# Side-chain swaps in a nanobody against a bacterial methylase

The surface this nanobody covers is a patchwork of helices, loops and short stretches of strand, with many aromatic and aliphatic side chains among polar ones. It belongs to a bacterial methylase involved in ubiquinone/menaquinone biosynthesis, possibly a single domain of that protein. All structures and outcomes here are predictions from a structural model, plausible but untested by experiment.

Target: MNPHVRKFQFIAPFYGLFFKPQVLGYSWVIKKHISELNIAGCETVLDLGSGTGAFGRCWQDLGYSVTAVDASPAMVQLCLKNGLQCLEQDFLEGLTFPDDHFDVVVSAYVAHGLPVADREKLYRESARVGKDLVLFHDFGGRSRFSISVIEKMEGSCYKEFIARAPGEMERSFRRVDALPLSSWTCWYICRP

Starting nanobody: QVKLEESGGGLVQAGGSLRLSCAASGRTDFISHMGWFRQTPGKERELVAAIHLGGDITHYADSVKGRFTISRDNAKSTVYLQMNSLKPEDTAVYYCAAATPAGSRFYWGPGTQVTVSS

A model of the two together, with the target as the first chain:
């Protein structure tokens, strides 16, 4: 079990308490920016590293057919309780889906917590199973001061992620656009 | 680290009003959500109201919709819960809570007692 999965396994019960507010926050961001994604006609979504399912639930509420995956059994149970189809899978082991199985792949706050080699696996598997779009909702944004404080809280190197991620993603995707959402949050809009 | 301090609790007659305040201090610029939970003895802590700080998007439990209003000041350091038309079943310890964007940290205040007498 990787350190990221072990960490969230321990604190999973507390995250369930804020599920509904998380859905509202994600929904606001999605409704504000969905036109930037050019996904008219897309029907299927994979929520990769779903956690509680809050991000995937927003896509489901918009009418998409959502499949969620997470490597943490505790998060899978929360995700199921929150009304999503959720499977226990680890993308580091390879996902069980065929190429281009989903129109859209989405992932919120997964990539920043991985070492470089594991991020590259995330990008390759996302590009493999995603047909039209891969969307990363993750750290980035307008202010580097805020990112330094987050690094102390999360135990990972967010500055390194933010500096390197677009270049890393370009090795697996035809096009990568970074859309700042706030002082510390960004959409990485990736075209397979 | 984030520290939360509630104030404004107390005893009030049914039908009355109270305003709870939650002052956040420390590294508050990384908080994505703040909210209020309540707990009665022998029951689980339940969400009352929450606010997403990026867009000021609010959420309310069904039991308080139309009676309670969550808001924040422009400096984003204080969150309020205006509680109107209070009922005896609103009696509880009310906790302020805050969460970071990645969900890695979840902070609680010490709680403030609200007692609604009939």
């Amino acid at each position: 079990m990787n350190p990221h999965v072990r960490k969230f396994q321990f604190i999973a019960p507390f995250y369930g308490l804020f599920f509904k507010p998380q859905v509202l926050g994600y929904s606001w961001v999605i409704k504000k920016h969905i036109s930037e994604l050019n996904i008219a006609g897309c029907e299927t979504v994979l929520d990769l590293g779903s956690g509680t399912g809050a991000f995937g639930r927003c896509w489901q509420d918009l009418g998409y057919s959502v499949t969620a995956v997470d490597a943490s059994p505790a998060m899978v149970q929360l995700c199921l309780k929150n009304g999503l189809q959720c499977l226990e899978q680890d993308f580091l082991e390879g996902l069980t889906f065929p190429d281009d199985h989903f129109d859209v792949v989405v992932s919120a706050y997964v990539a920043h917590g991985l070492p470089v080699a594991d991020r590259e696996k995330l990008y390759r598997e996302s590009a493999r199973v995603g047909k039209d779009l891969v969307l990363f909702h993750d750290f980035g944004g307008r202010s580097r001061f805020s990112i330094s404080v987050i690094e102390k809280m999360e135990g990972s190197c967010y500055k390194e992620f933010i500096a390197r991620a677009p270049g890393e993603m370009e090795r697996s995707f035809r096009r990568v656009d970074a859309l700042p959402l706030s002082s510390w949050t960004c959409w990485y809009i990736c075209r397979p | 680290q984030v520290k939360l301090e509630e104030s404004g609790g107390g005893l009030v007659q049914a039908g009355g009003s109270l305003r709870l305040s939650c002052a956040a201090s420390g590294r508050t610029d990384f908080i994505s959500h703040m909210g209020w939970f309540r707990q009665t003895p022998g029951k689980e802590r339940e969400l009352v109201a929450a606010i997403h700080l990026g867009g000021d998007i609010t959420h309310y439990a069904d039991s308080v919709k139309g009676r309670f209003t969550i808001s924040r000041d422009n400096a984003k350091s204080t969150v309020y819960l205006q509680m109107n038309s209070l009922k005896p079943e609103d009696t509880a310890v009310y906790y302020c809570a805050a969460a970071t964007p990645a969900g890695s940290r979840f902070y609680w205040g010490p709680g403030t007692q609200v007692t609604v007498s009939s």

Numbering runs sequentially along each chain and follows no antibody scheme. Every swap is in the binder, and each mutant is made from and compared with the incumbent, the best design so far. The first incumbent is the starting nanobody, which the model cannot place reliably on the target.

## 1. D29V and F106E

Together, D29V in CDR1 and F106E in CDR3 are computed to be favorable, and this mutant becomes the incumbent. A defined pose appears. Binder V29 only grazes target E154, while binder E106 lies against target F14 and F18 and hydrogen-bonds to the L17 backbone. A carboxylate suits a loop with exposed backbone amides, and losing D29 may remove repulsion from target E154, but the two contributions cannot be separated.

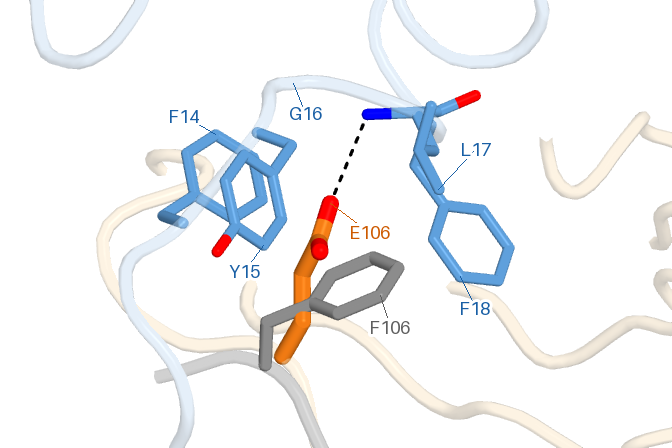
F106E beside target residues F14 to F18, with the old binder laid onto the new pose and the old side chain gray, the new one orange and the target's residues blue. Dashes in these pictures mark polar contacts in a single prediction; the discussion ignores those that don't recur across predictions.

## 2. F30G

F30G in CDR1 is computed to be unfavorable and is dropped. The phenylalanine rests against target F139, I150, E154 and Y158, and its backbone hydrogen-bonds to E154. Glycine merely skims target V149, I150 and M153, probably offering too little to hold this patch.

The pose shifts as well. Binder I31 and T100 reach target M153, but binder R27 approaches the like-charged target K152, and binder P101 loses its backbone hydrogen bond to target Q22.

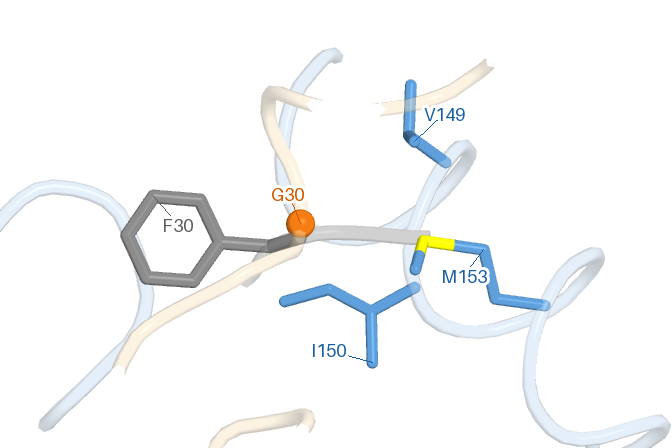
F30G near target V149, I150 and M153, with the old binder laid onto the new pose.

## 3. A97D and P101N

The CDR3 pair A97D and P101N is computed to be strongly unfavorable, so the incumbent stays. Binder A97 normally touches target F18, while binder P101 meets target Y109 and makes a backbone hydrogen bond to Q22. The mutant has no dependable placement. A charge beside an aromatic ring could be responsible, as could the loss of proline's rigidity.

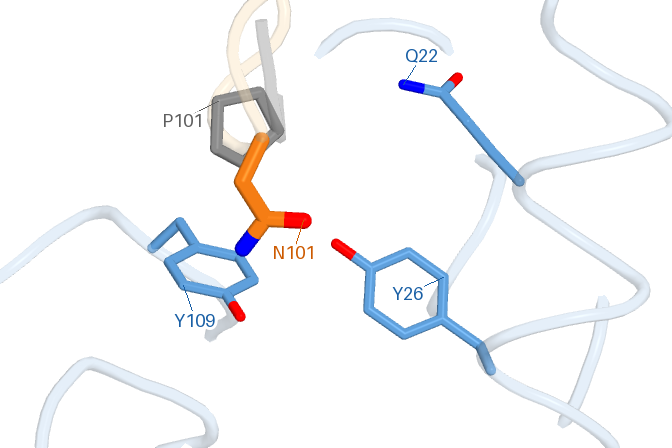
P101N near target Q22, Y26 and Y109, with the mutant laid onto the earlier design's pose.

## 4. P101L and S104F

Combining P101L with S104F in CDR3 is also computed to be strongly unfavorable, and neither is kept. The model cannot settle on a pose. Leucine preserves the nonpolar character that suits target Y109, but not proline's backbone constraint, and phenylalanine adds bulk where serine just brushes target F14. Both mutants lacking binder P101 lose their pose, although each carries another swap.

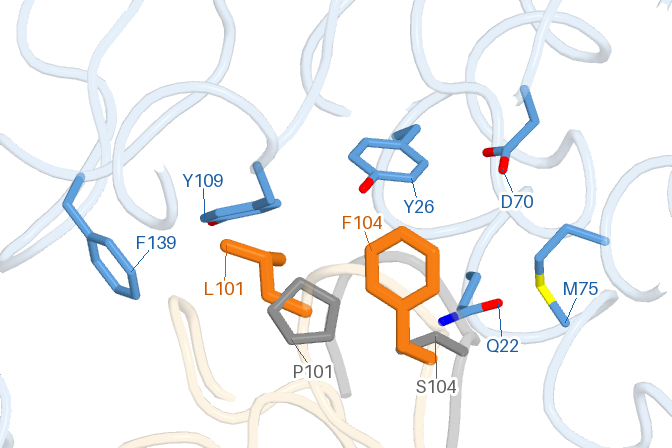
S104F and P101L among target Q22, Y26, D70, M75, Y109 and F139, with the mutant laid onto the earlier design's pose.

## 5. I57T and R105A

I57T in CDR2 with R105A in CDR3 is computed to be unfavorable and is set aside. Binder residue 57 exchanges its contact with target W28 for one with L24. Binder R105 lies along target I11, whereas alanine only grazes target Y15, and binder F30 also parts from target F139. Reduced nonpolar contact is a plausible cause, though it cannot be assigned to either swap.

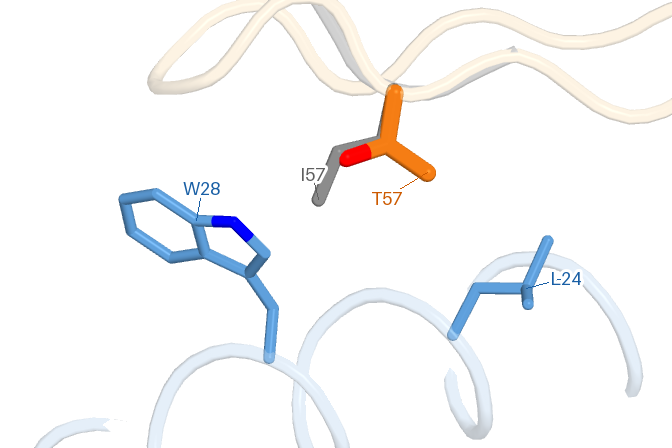
I57T near target L24 and W28, with the old binder laid onto the new pose.

## 6. A50L and E106K

With A50L in CDR2 and E106K in CDR3, the change is computed to be strongly unfavorable, and the incumbent stands. No reliable pose remains. Leucine may crowd target P21, which the binder's alanine already touches. Lysine reverses the charge beside target F14 and F18 and cannot accept a hydrogen bond from the L17 backbone. Either might be enough.

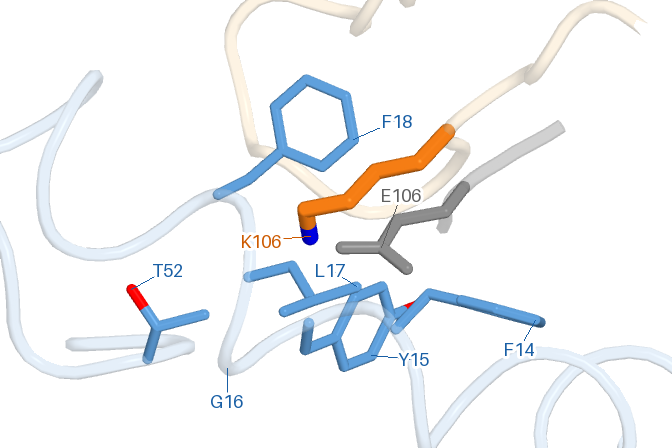
E106K beside target residues F14 to F18 and T52.

## 7. F30T

F30T in CDR1 is computed to be about neutral, so F30 is retained. Threonine gives up the ring's contacts with target F139, I150 and Y158. However, it keeps the backbone hydrogen bond to target E154, bonds to that residue through its side chain too, and touches target W184. Taken with F30G, this suggests that the position needs a side chain that engages the target, through either packing or hydrogen bonding.

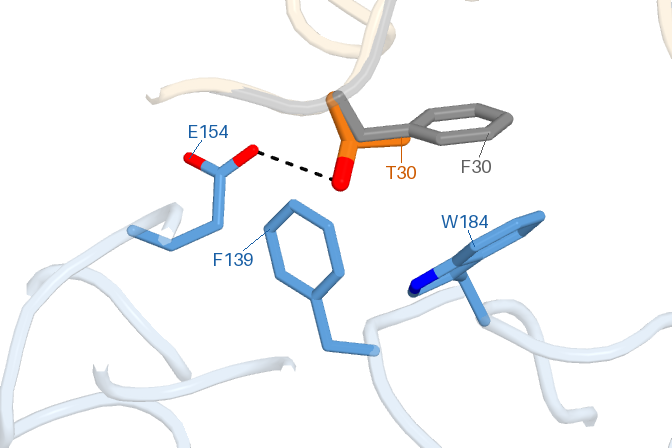
F30T near target F139, E154 and W184, with the old binder laid onto the new pose.

## 8. A99F

A99F in CDR3 is computed to be highly unfavorable and is discarded. The alanine's methyl group sits against target F18, and with phenylalanine the model finds no convincing pose. Aromatic rings often pair well, but here there is probably no room for another.

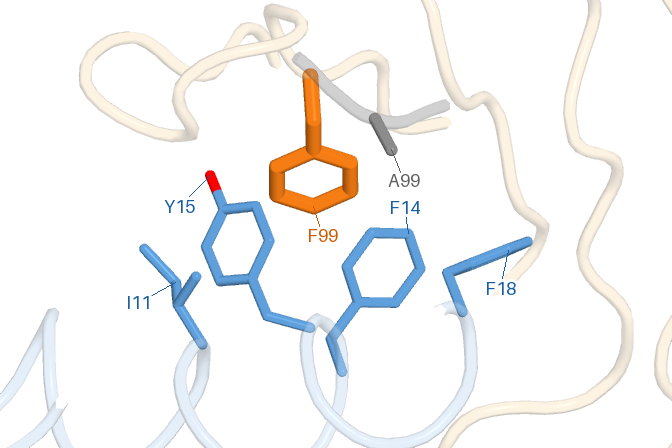
A99F near target I11, F14, Y15 and F18.

## 9. G54D and A102S

G54D in CDR2 and A102S in CDR3 are jointly computed to be favorable, and both pass into the new incumbent. Binder G54 hardly reaches target S182 and W184. Aspartate hydrogen-bonds to target S182, W184 and T185 and leans against W184, a good match for a stretch rich in hydrogen-bond donors.

Binder residue 102 skims target Q22, G51 and T52 both before and after, while binder E106 gains a hydrogen bond to the target's G16 backbone. The contacts point toward D54, but neither swap is tested alone.

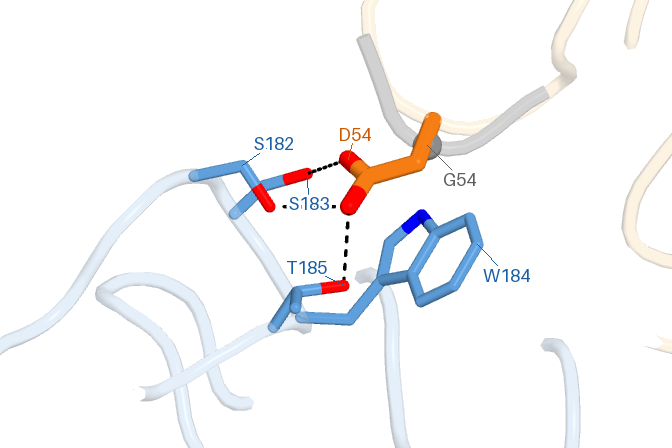
G54D beside target S182, S183, W184 and T185.

## 10. S104G

S104G in CDR3 is computed to be unfavorable, and serine stays. Both residues have only a glancing contact with target M75, so the contacts do not explain the result. Glycine may make the loop too flexible.

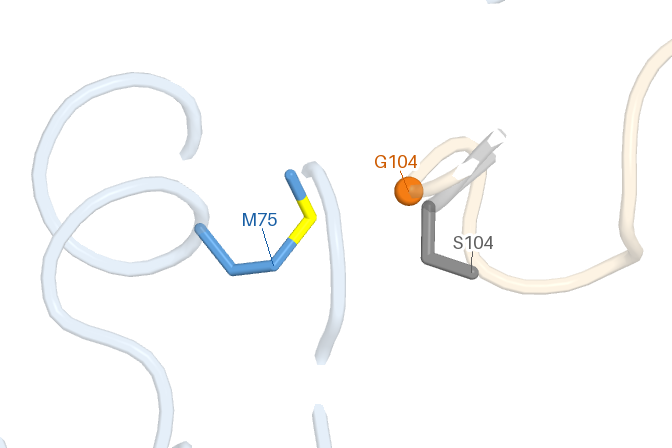
S104G near target M75.

## 11. M34G

The computed effect of M34G in CDR1 is essentially neutral, which leaves the incumbent unchanged. Methionine and glycine alike only brush target F18, so this side chain appears to contribute little to the interface.

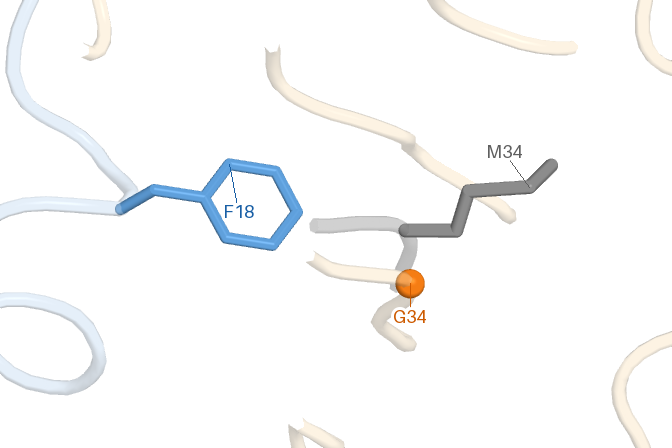
M34G near target F18.

## 12. A50S and E106Y

Pairing A50S in CDR2 with E106Y in CDR3 is computed to be strongly unfavorable, and both are dropped. Binder residue 50 keeps its contact with target P21 but loses F18. Binder Y106 still touches target Y15 and F18, but lacks glutamate's hydrogen bonds to the G16 and L17 backbone.

The pose moves: binder H59 meets target K20 and binder S102 meets target Y109, while binder D54 lets go of target W184. Designs with F, K or Y at 106 all fare poorly, which suggests that the carboxylate matters, though each comparison includes a second swap.

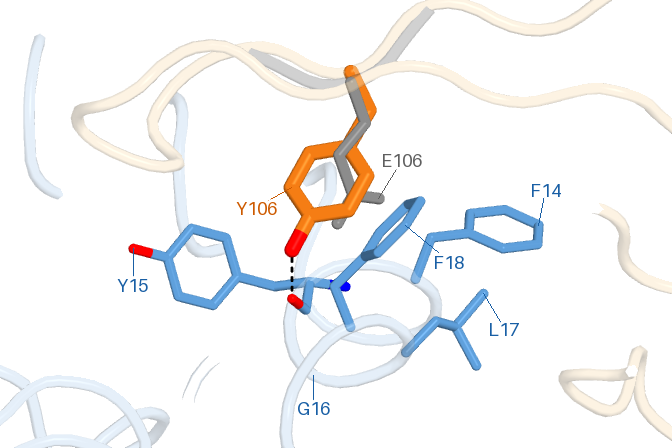
E106Y beside target residues F14 to F18, with the old binder laid onto the new pose.

## 13. A97Y

On its own, A97Y in CDR3 is computed to be highly unfavorable and is not carried forward. Alanine fits against target F18, whereas the tyrosine mutant cannot be placed with confidence. Both replacements tried here, aspartate and tyrosine, are larger and more polar than alanine, so the space probably suits a small nonpolar group.

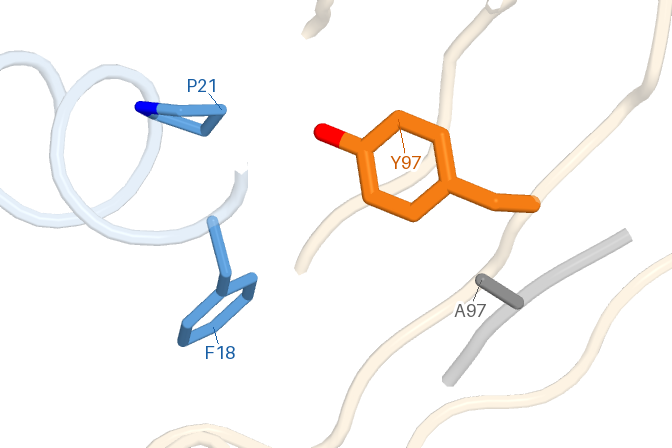
A97Y near target F18 and P21.

## 14. G103E

For G103E in CDR3, the result is computed to be unfavorable, and glycine remains. Binder G103 lightly touches target Q22 and T52, while glutamate only grazes target Y15. Elsewhere, binder D54 loses its hydrogen bond to target W184, and binder P101 its backbone bond to target Q22. The added side chain may disturb how the loop sits while gaining little itself.

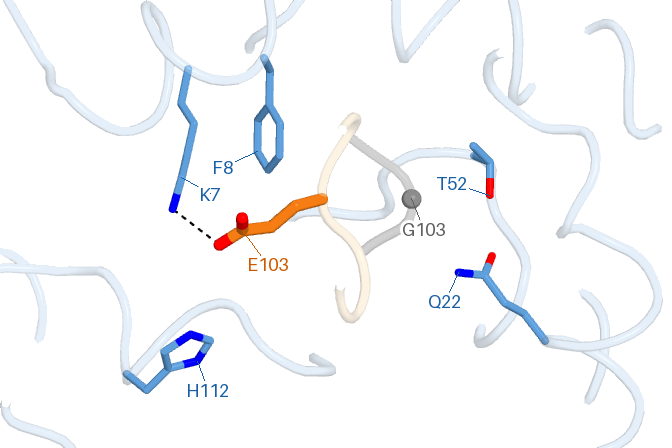
G103E among target K7, F8, Q22, T52 and H112.

## 15. G55I

G55I in CDR2 is computed to be favorable, making this mutant the incumbent. Glycine has no lasting contact with the target, while isoleucine settles against target W28. Binder framework residue R45 also gains contact with target Y15. The branched hydrocarbon side chain suits an indole ring, and covering that ring probably accounts for the gain.

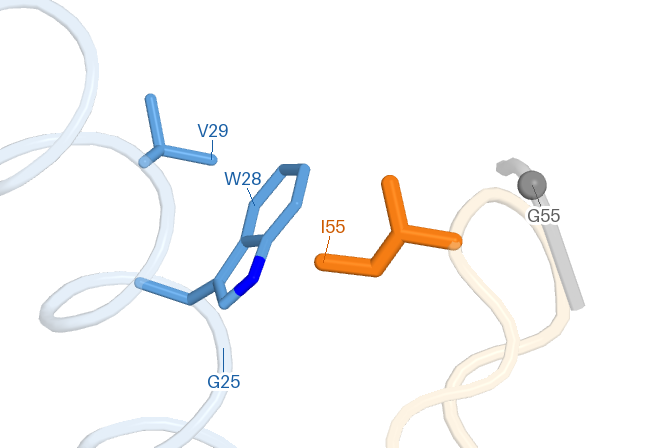
G55I near target G25, W28 and V29.

## What this target wants from a binder

The best design overall carries D29V, G54D, G55I, A102S and F106E. It is computed to be far more favorable than the start, and its predicted interface is confident.

Final nanobody: QVKLEESGGGLVQAGGSLRLSCAASGRTVFISHMGWFRQTPGKERELVAAIHLDIDITHYADSVKGRFTISRDNAKSTVYLQMNSLKPEDTAVYYCAAATPSGSREYWGPGTQVTVSS

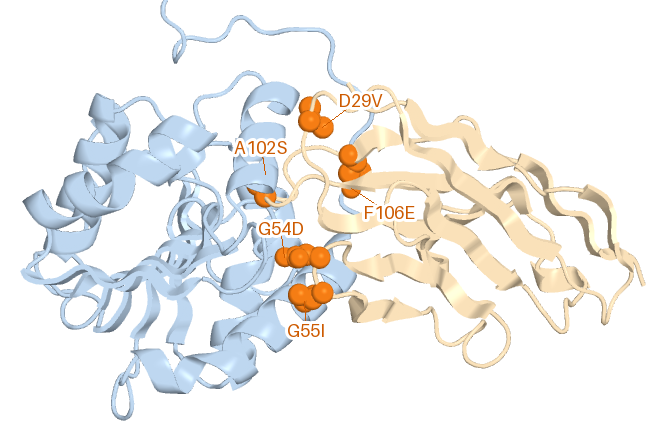
The whole final complex, with the target pale blue, the binder pale orange and side chains that differ from the start shown as orange spheres.

The predictions favor a close fit around target F14 to F18. Binder E106 hydrogen-bonds to the backbone of target Y15, G16 and L17, while framework residues F37, R45 and W108 cover neighboring side chains. Small binder residues A97 and A99 meet target F18. Binder H33, L47, A50 and H59 surround target P21, and binder P101 touches target Y109 and F139, with backbone hydrogen bonds to Q22 and Y26.

In CDR2, the predictions favor an acceptor such as D54 facing target S182 to W184, and aliphatic side chains such as I55 and I57 against target W28. In CDR1, position 30 needs to engage the patch around target E154, which phenylalanine and threonine do about equally well.

The predictions disfavor bulky rings at binder positions 97 and 99, glycine at 30 or 104, and glutamate at 103. Replacing A50, P101 or E106, or trimming I57 and R105, also looks risky, though that evidence comes only from paired swaps.